Nanobody replacements against a bacterial EthD domain-containing protein

A lysine on a short helix stands out at this site on a bacterial EthD domain-containing protein, where it pairs with two aspartates of the starting nanobody. Every statement about binding here comes from a computed assessment of a predicted structure, and nothing is measured.

Target: MSIKTILGYDIVPGVSEEEYEAWLFDVHAPDLLANPHLDKIVFNKVLRPVTQASGGTADVPEGLTFYRIAEMYYADEEAYQRYLAWFDENPLPKDRGPGGRTAFRFYLVTESTTVTR

Starting nanobody: QVQLQESGGGLVQAGGSLRLSCTTSGFKTSGYVVSWFRQAPGEEREFVGAIDGDDGSTYYADSVKGRFTISRDNAKNTFYLQMNSLKTEDTAVYYCAAGFNNFDGYDFPFLYHYWGQGTQVTVSS

Predicted complex (target, then binder):
Amino acid sequence: MSIKTILGYDIVPGVSEEEYEAWLFDVHAPDLLANPHLDKIVFNKVLRPVTQASGGTADVPEGLTFYRIAEMYYADEEAYQRYLAWFDENPLPKDRGPGGRTAFRFYLVTESTTVTR
Amino acid sequence: QVQLQESGGGLVQAGGSLRLSCTTSGFKTSGYVVSWFRQAPGEEREFVGAIDGDDGSTYYADSVKGRFTISRDNAKNTFYLQMNSLKTEDTAVYYCAAGFNNFDGYDFPFLYHYWGQGTQVTVSS
């Protein structure tokens, strides 16, 4: 059963998009991918929320405005648990991590079911 | 294998003092924050305070600031919560917890993946 964590976030006030993106792709993503139990990361820049069945975007609630949604892929529940244990033994240095940079809005562990044609 | 164990809870009169201990095993403090939370019956867990395992910086909830102090003894692998000027609203089960110090939001239980079993503190009027 494949596991995907899905997390929404904003940039902490006072950090520019340029600074954040440089850190995210040059420092944080490589640090995360050093964990052998993480298969891949997908970073989704939110283009727009849809608030109407027609596809309209009027009256966006504050709770629907995220900077990005990230997806992190694990082979199964055991891999996810090993991912957690790996970082317990290999914690990231404080100054390389998301503190002072990333404001998490939600963080979900999900089980994926894929339907294709 | 990380384990956290609280001790030092008990009954104390309002205005009194109590010191809780959180003994750690299988745990290196570098890269971690250790926090205290409390939970009164029928309520959500509430952040009390935290100490950064690298630089020893401390953080406190407004409701306990000036009354509670967190400290550590590295030789004993123990963290302390000194509680002074206790009030009846401080009555709760107190938990210690550990999580990574490379995140913001030390006041959210979500960040902590190791938890003690809790120790009861009862403040009588």

Residues are numbered sequentially along each chain, not by an antibody scheme. The lysine is target Lys94, and its partners are binder Asp52 and Asp55 in CDR2. CDR3 supplies most other contacts, reaching the target's helical Phe87 and Asp88, the loop around Pro98, and the strand bearing Phe104 and Tyr107. Each mutant is compared with the parent, meaning the best design so far.

What does D104Q do in CDR3?

Result: Predicted affinity decreases. Binder Asp104 rests against target Gly99 and hydrogen bonds to the backbone of target Gly100. The longer, neutral glutamine may fit poorly beside this loop, though the mutant cannot be placed reliably.

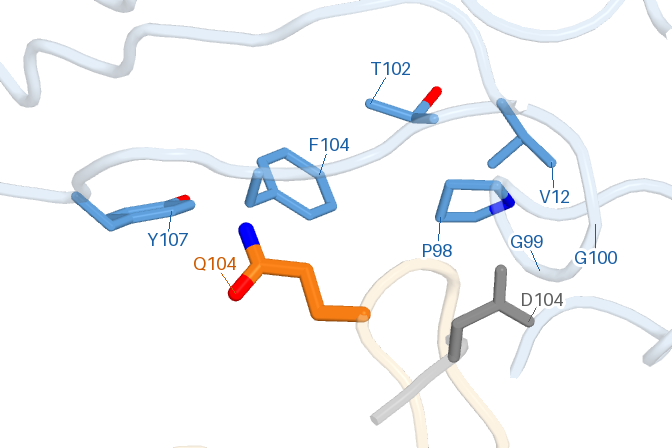
D104Q is overlaid on the parent's pose near target Gly99 and Gly100, with the old side chain gray, the new one orange and target residues blue. Here and below, any dashes link polar atoms that lie close in one sampled model; the text goes by what most predictions agree on, which may be fewer bonds.

How does the neighbouring replacement F103N fare?

Result: It is expected to reduce affinity. Binder Phe103 lies against target Pro98 and Phe104, nonpolar surfaces that a small amide would probably cover poorly. The mutant's own contacts are uncertain.

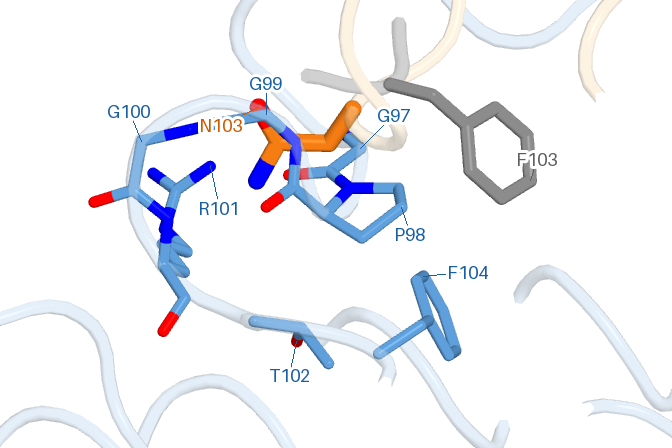
F103N is overlaid on the parent's pose near target Pro98 and Phe104.

What follows from G31K in CDR1?

Result: The replacement is predicted to be deleterious. Binder Gly31 only grazes target Pro91, and the mutant has no dependable pose. Lysine adds bulk and charge and restricts the backbone, but so faint a contact does not identify the cause.

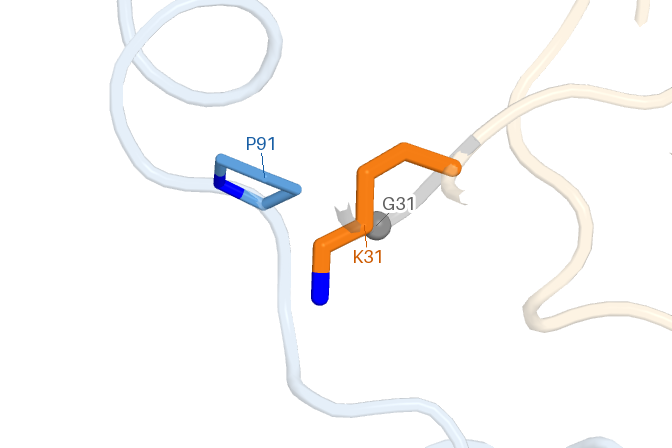
G31K is shown beside target Pro91.

What happens when Y114F removes a hydroxyl from CDR3?

Result: Predicted affinity falls. Binder Tyr114 touches target Asp88 and hydrogen bonds to it. Phenylalanine keeps the ring but cannot donate that bond, a plausible cause, although the mutant's placement is unresolved.

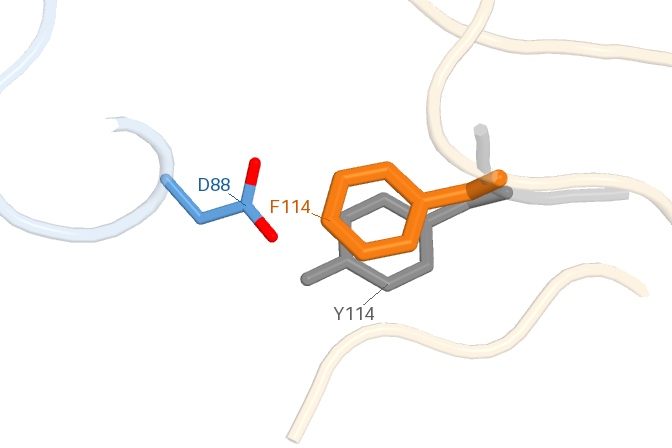
Y114F is shown beside target Asp88.

How does F103L, with an aliphatic side chain in place of a ring, compare?

Result: It is expected to reduce affinity greatly. The mutant yields no trustworthy pose. Since both leucine and asparagine fall short, the surface of target Pro98 and Phe104 appears to prefer a flat aromatic ring, with hydrophobicity alone being insufficient.

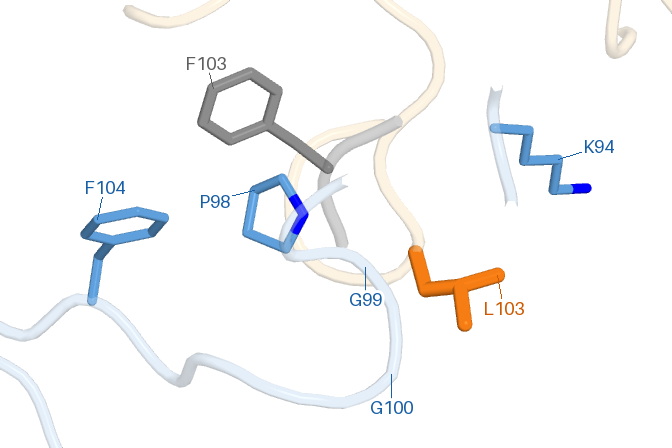
F103L is overlaid on the parent's pose near target Pro98 and Phe104.

What is the effect of N102W in CDR3?

Result: Predicted affinity increases, and this mutant becomes the parent. Binder Asn102 hydrogen bonds to the backbone of target Leu92 and touches target Lys94 and Gly97. Tryptophan instead nestles among target Leu32, Phe87, Leu92 and Pro98, keeping the backbone-to-backbone hydrogen bond with target Gly99. Its broad indole probably suits this nonpolar cluster.

The pose also shifts. Target Asp88 gains a backbone hydrogen bond from binder Lys28 and packing from binder Tyr32, but loses its hydrogen bond with binder His113. Binder Phe100 leaves target Asp88 and Pro91 for Leu84.

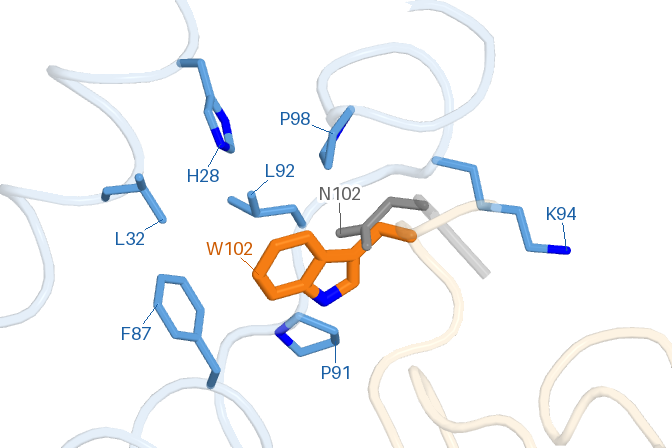
N102W is shown among target Leu32, Phe87, Leu92 and Pro98.

What does W102L do to this parent?

Result: Predicted affinity decreases sharply. Leucine is nonpolar but probably too small to span target Leu32, Phe87, Leu92 and Pro98 as the indole does. Where the mutant would sit is unclear.

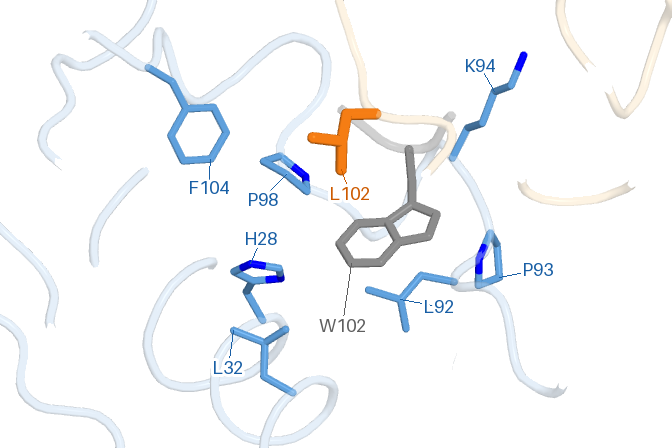
W102L is overlaid on the parent's pose near target Leu32, Leu92 and Pro98.

How does H113K fare near the end of CDR3?

Result: It is predicted to be deleterious. Binder His113 now leans on target Leu84, and a flexible, charged lysine may be a poorer neighbour for that hydrocarbon side chain. No reliable pose is available to check this.

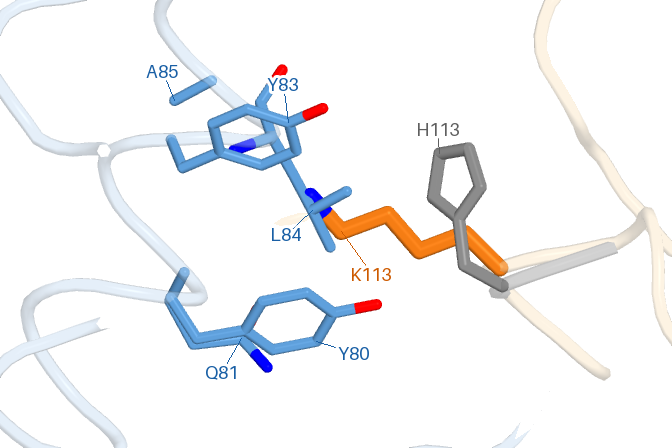
H113K is overlaid on the parent's pose near target Leu84.

What follows when L111F adds a ring to CDR3?

Result: The replacement is expected to reduce affinity. Both the leucine and the phenylalanine contact target Phe104, so the contacts do not explain the difference.

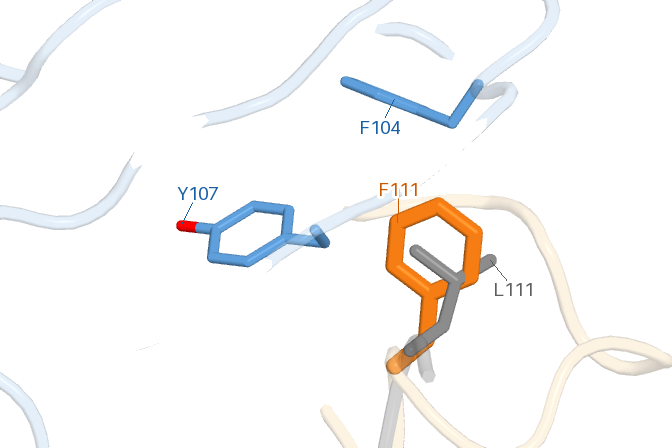
L111F is shown beside target Phe104 and Tyr107.

What is the effect of W102A?

Result: It is predicted to be strongly deleterious, and the mutant's placement is uncertain. A methyl group can hardly replace the indole's contacts with target Leu32, Phe87, Leu92 and Pro98. With asparagine and leucine also ranking below tryptophan, this position appears to need both size and nonpolar surface.

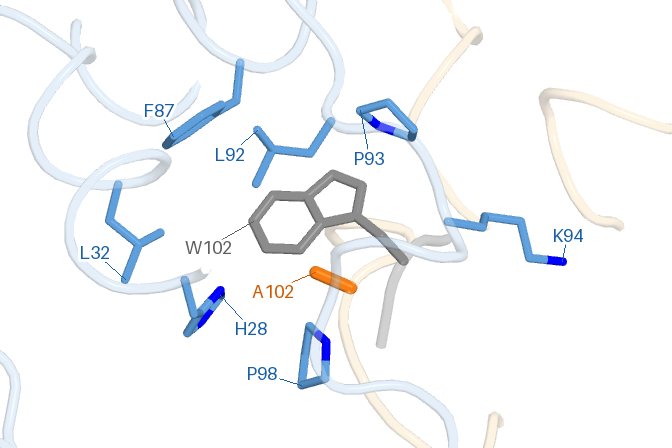
W102A is shown among target Leu32, Phe87, Leu92 and Pro98.

How does F108L in CDR3 compare?

Result: It is expected to enhance affinity and is carried forward. Binder Phe108 has no consistent contact with the target, while leucine just brushes target Phe104. That light touch explains little, and an effect on the shape of CDR3 is possible.

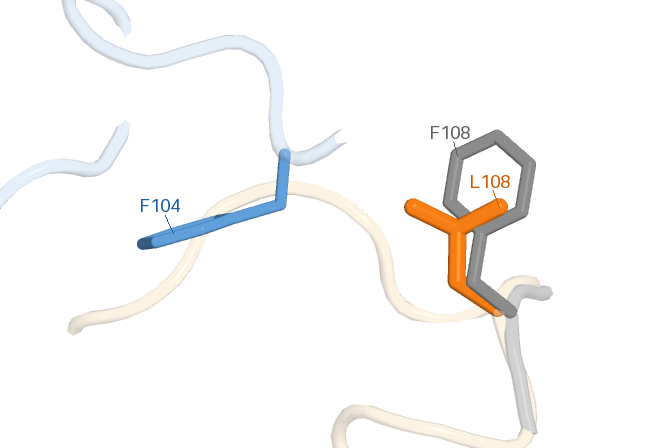
F108L is shown beside target Phe104.

What happens when F110W enlarges a CDR3 ring?

Result: Predicted affinity decreases. Either ring lies along target Phe104, Arg105, Phe106 and Tyr107, but in the mutant binder Leu111 loses contact with target Phe104. The indole may displace its neighbour without reaching any new partner.

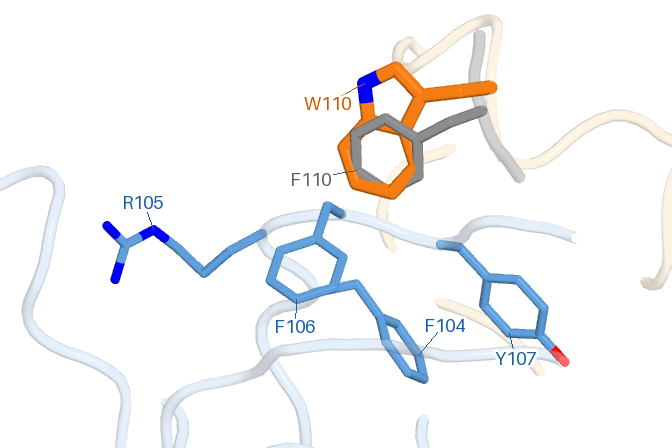
F110W is shown along target Phe104, Arg105, Phe106 and Tyr107.

And what does F110V do at the same position?

Result: A large drop in affinity is predicted. Valine reaches only target Tyr107, giving up Phe104, Arg105 and Phe106. Phenylalanine seems the best size of those tried, covering the strand while leaving room for binder Leu111.

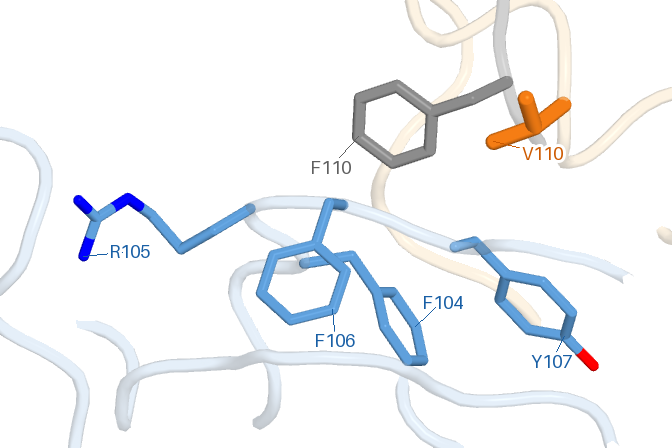
F110V is shown along target Phe104, Arg105, Phe106 and Tyr107.

What follows when D104G removes a CDR3 side chain?

Result: The replacement is predicted to be beneficial and joins the parent. Glycine gives up the aspartate's hydrogen bond to target Gly100 and only skims target Gly99. Elsewhere, binder Asp52 gains packing against target Lys94, while binder Phe103 loses contact with target Pro98. Given the glutamine result, minimal bulk or extra backbone freedom may matter more here than the hydrogen bond.

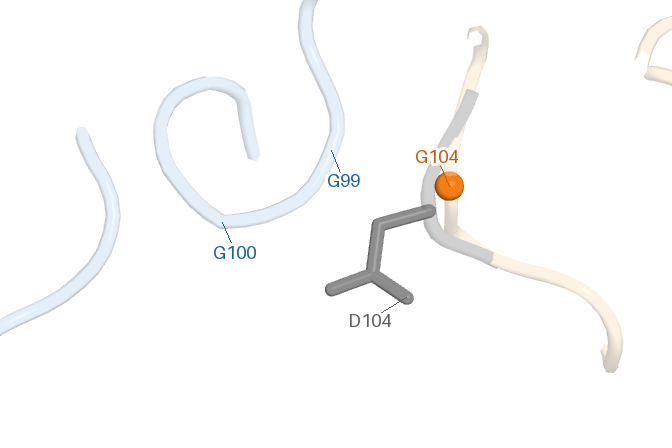
D104G is shown beside target Gly99 and Gly100.

What happens when F100Y adds a hydroxyl to CDR3?

Result: Predicted affinity decreases. Binder Phe100 sits against target Leu84 and Phe87. Tyrosine keeps the Phe87 contact and hydrogen bonds to target Asp88 and the Leu84 backbone. These bonds may not repay the lost packing against Leu84 and the cost of stripping water from the hydroxyl.

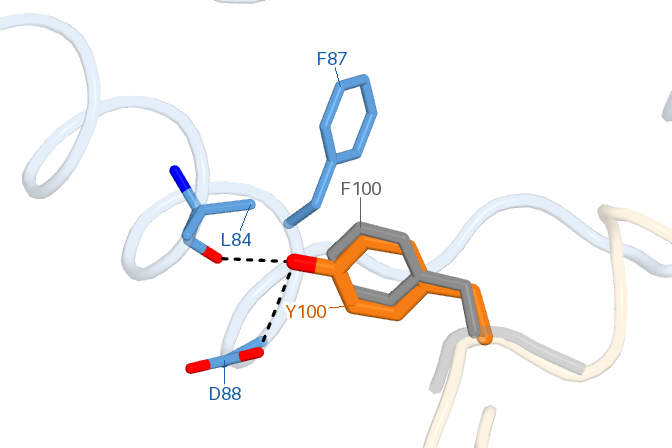
F100Y is shown beside target Leu84, Phe87 and Asp88.

The top-ranked design in the series carries N102W/D104G/F108L. Its predicted affinity is far above that of the start, and its interface is modelled with confidence.

Final nanobody: QVQLQESGGGLVQAGGSLRLSCTTSGFKTSGYVVSWFRQAPGEEREFVGAIDGDDGSTYYADSVKGRFTISRDNAKNTFYLQMNSLKTEDTAVYYCAAGFNWFGGYDLPFLYHYWGQGTQVTVSS

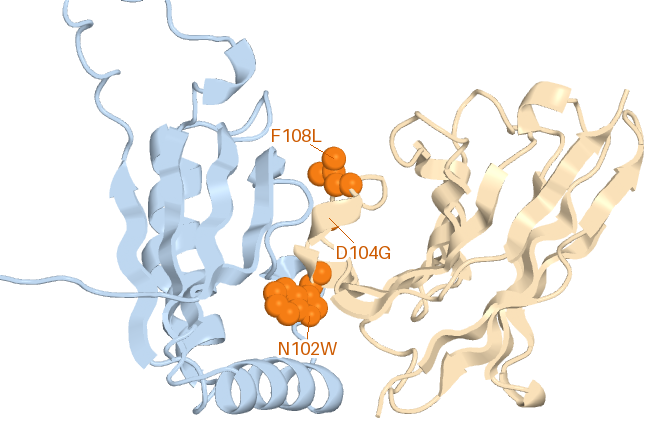
The final complex is shown with the target pale blue, the binder pale orange and the side chains that differ from the start as orange spheres.

For this target, the predictions favor a CDR3 with nonpolar side chains of well-matched size. Binder Trp102 covers the target's Leu32, Phe87, Leu92 and Pro98 cluster. Binder Phe103, Phe110 and Leu111 line the target strand from Phe104 to Tyr107, while binder Phe100 and His113 meet the helix at target Leu84. Binder Asp52 and Asp55 retain their salt bridges to target Lys94, though no mutant tests them.

The predictions also favor glycine at binder positions 31 and 104, leucine at 108 and, as tested in the starting design, tyrosine at 114. They disfavor shrinking the aromatics at binder positions 102, 103 and 110 most strongly, and also weigh against enlarging 110 or 111, placing lysine at 31 or 113, lengthening 104, or adding a hydroxyl at 100.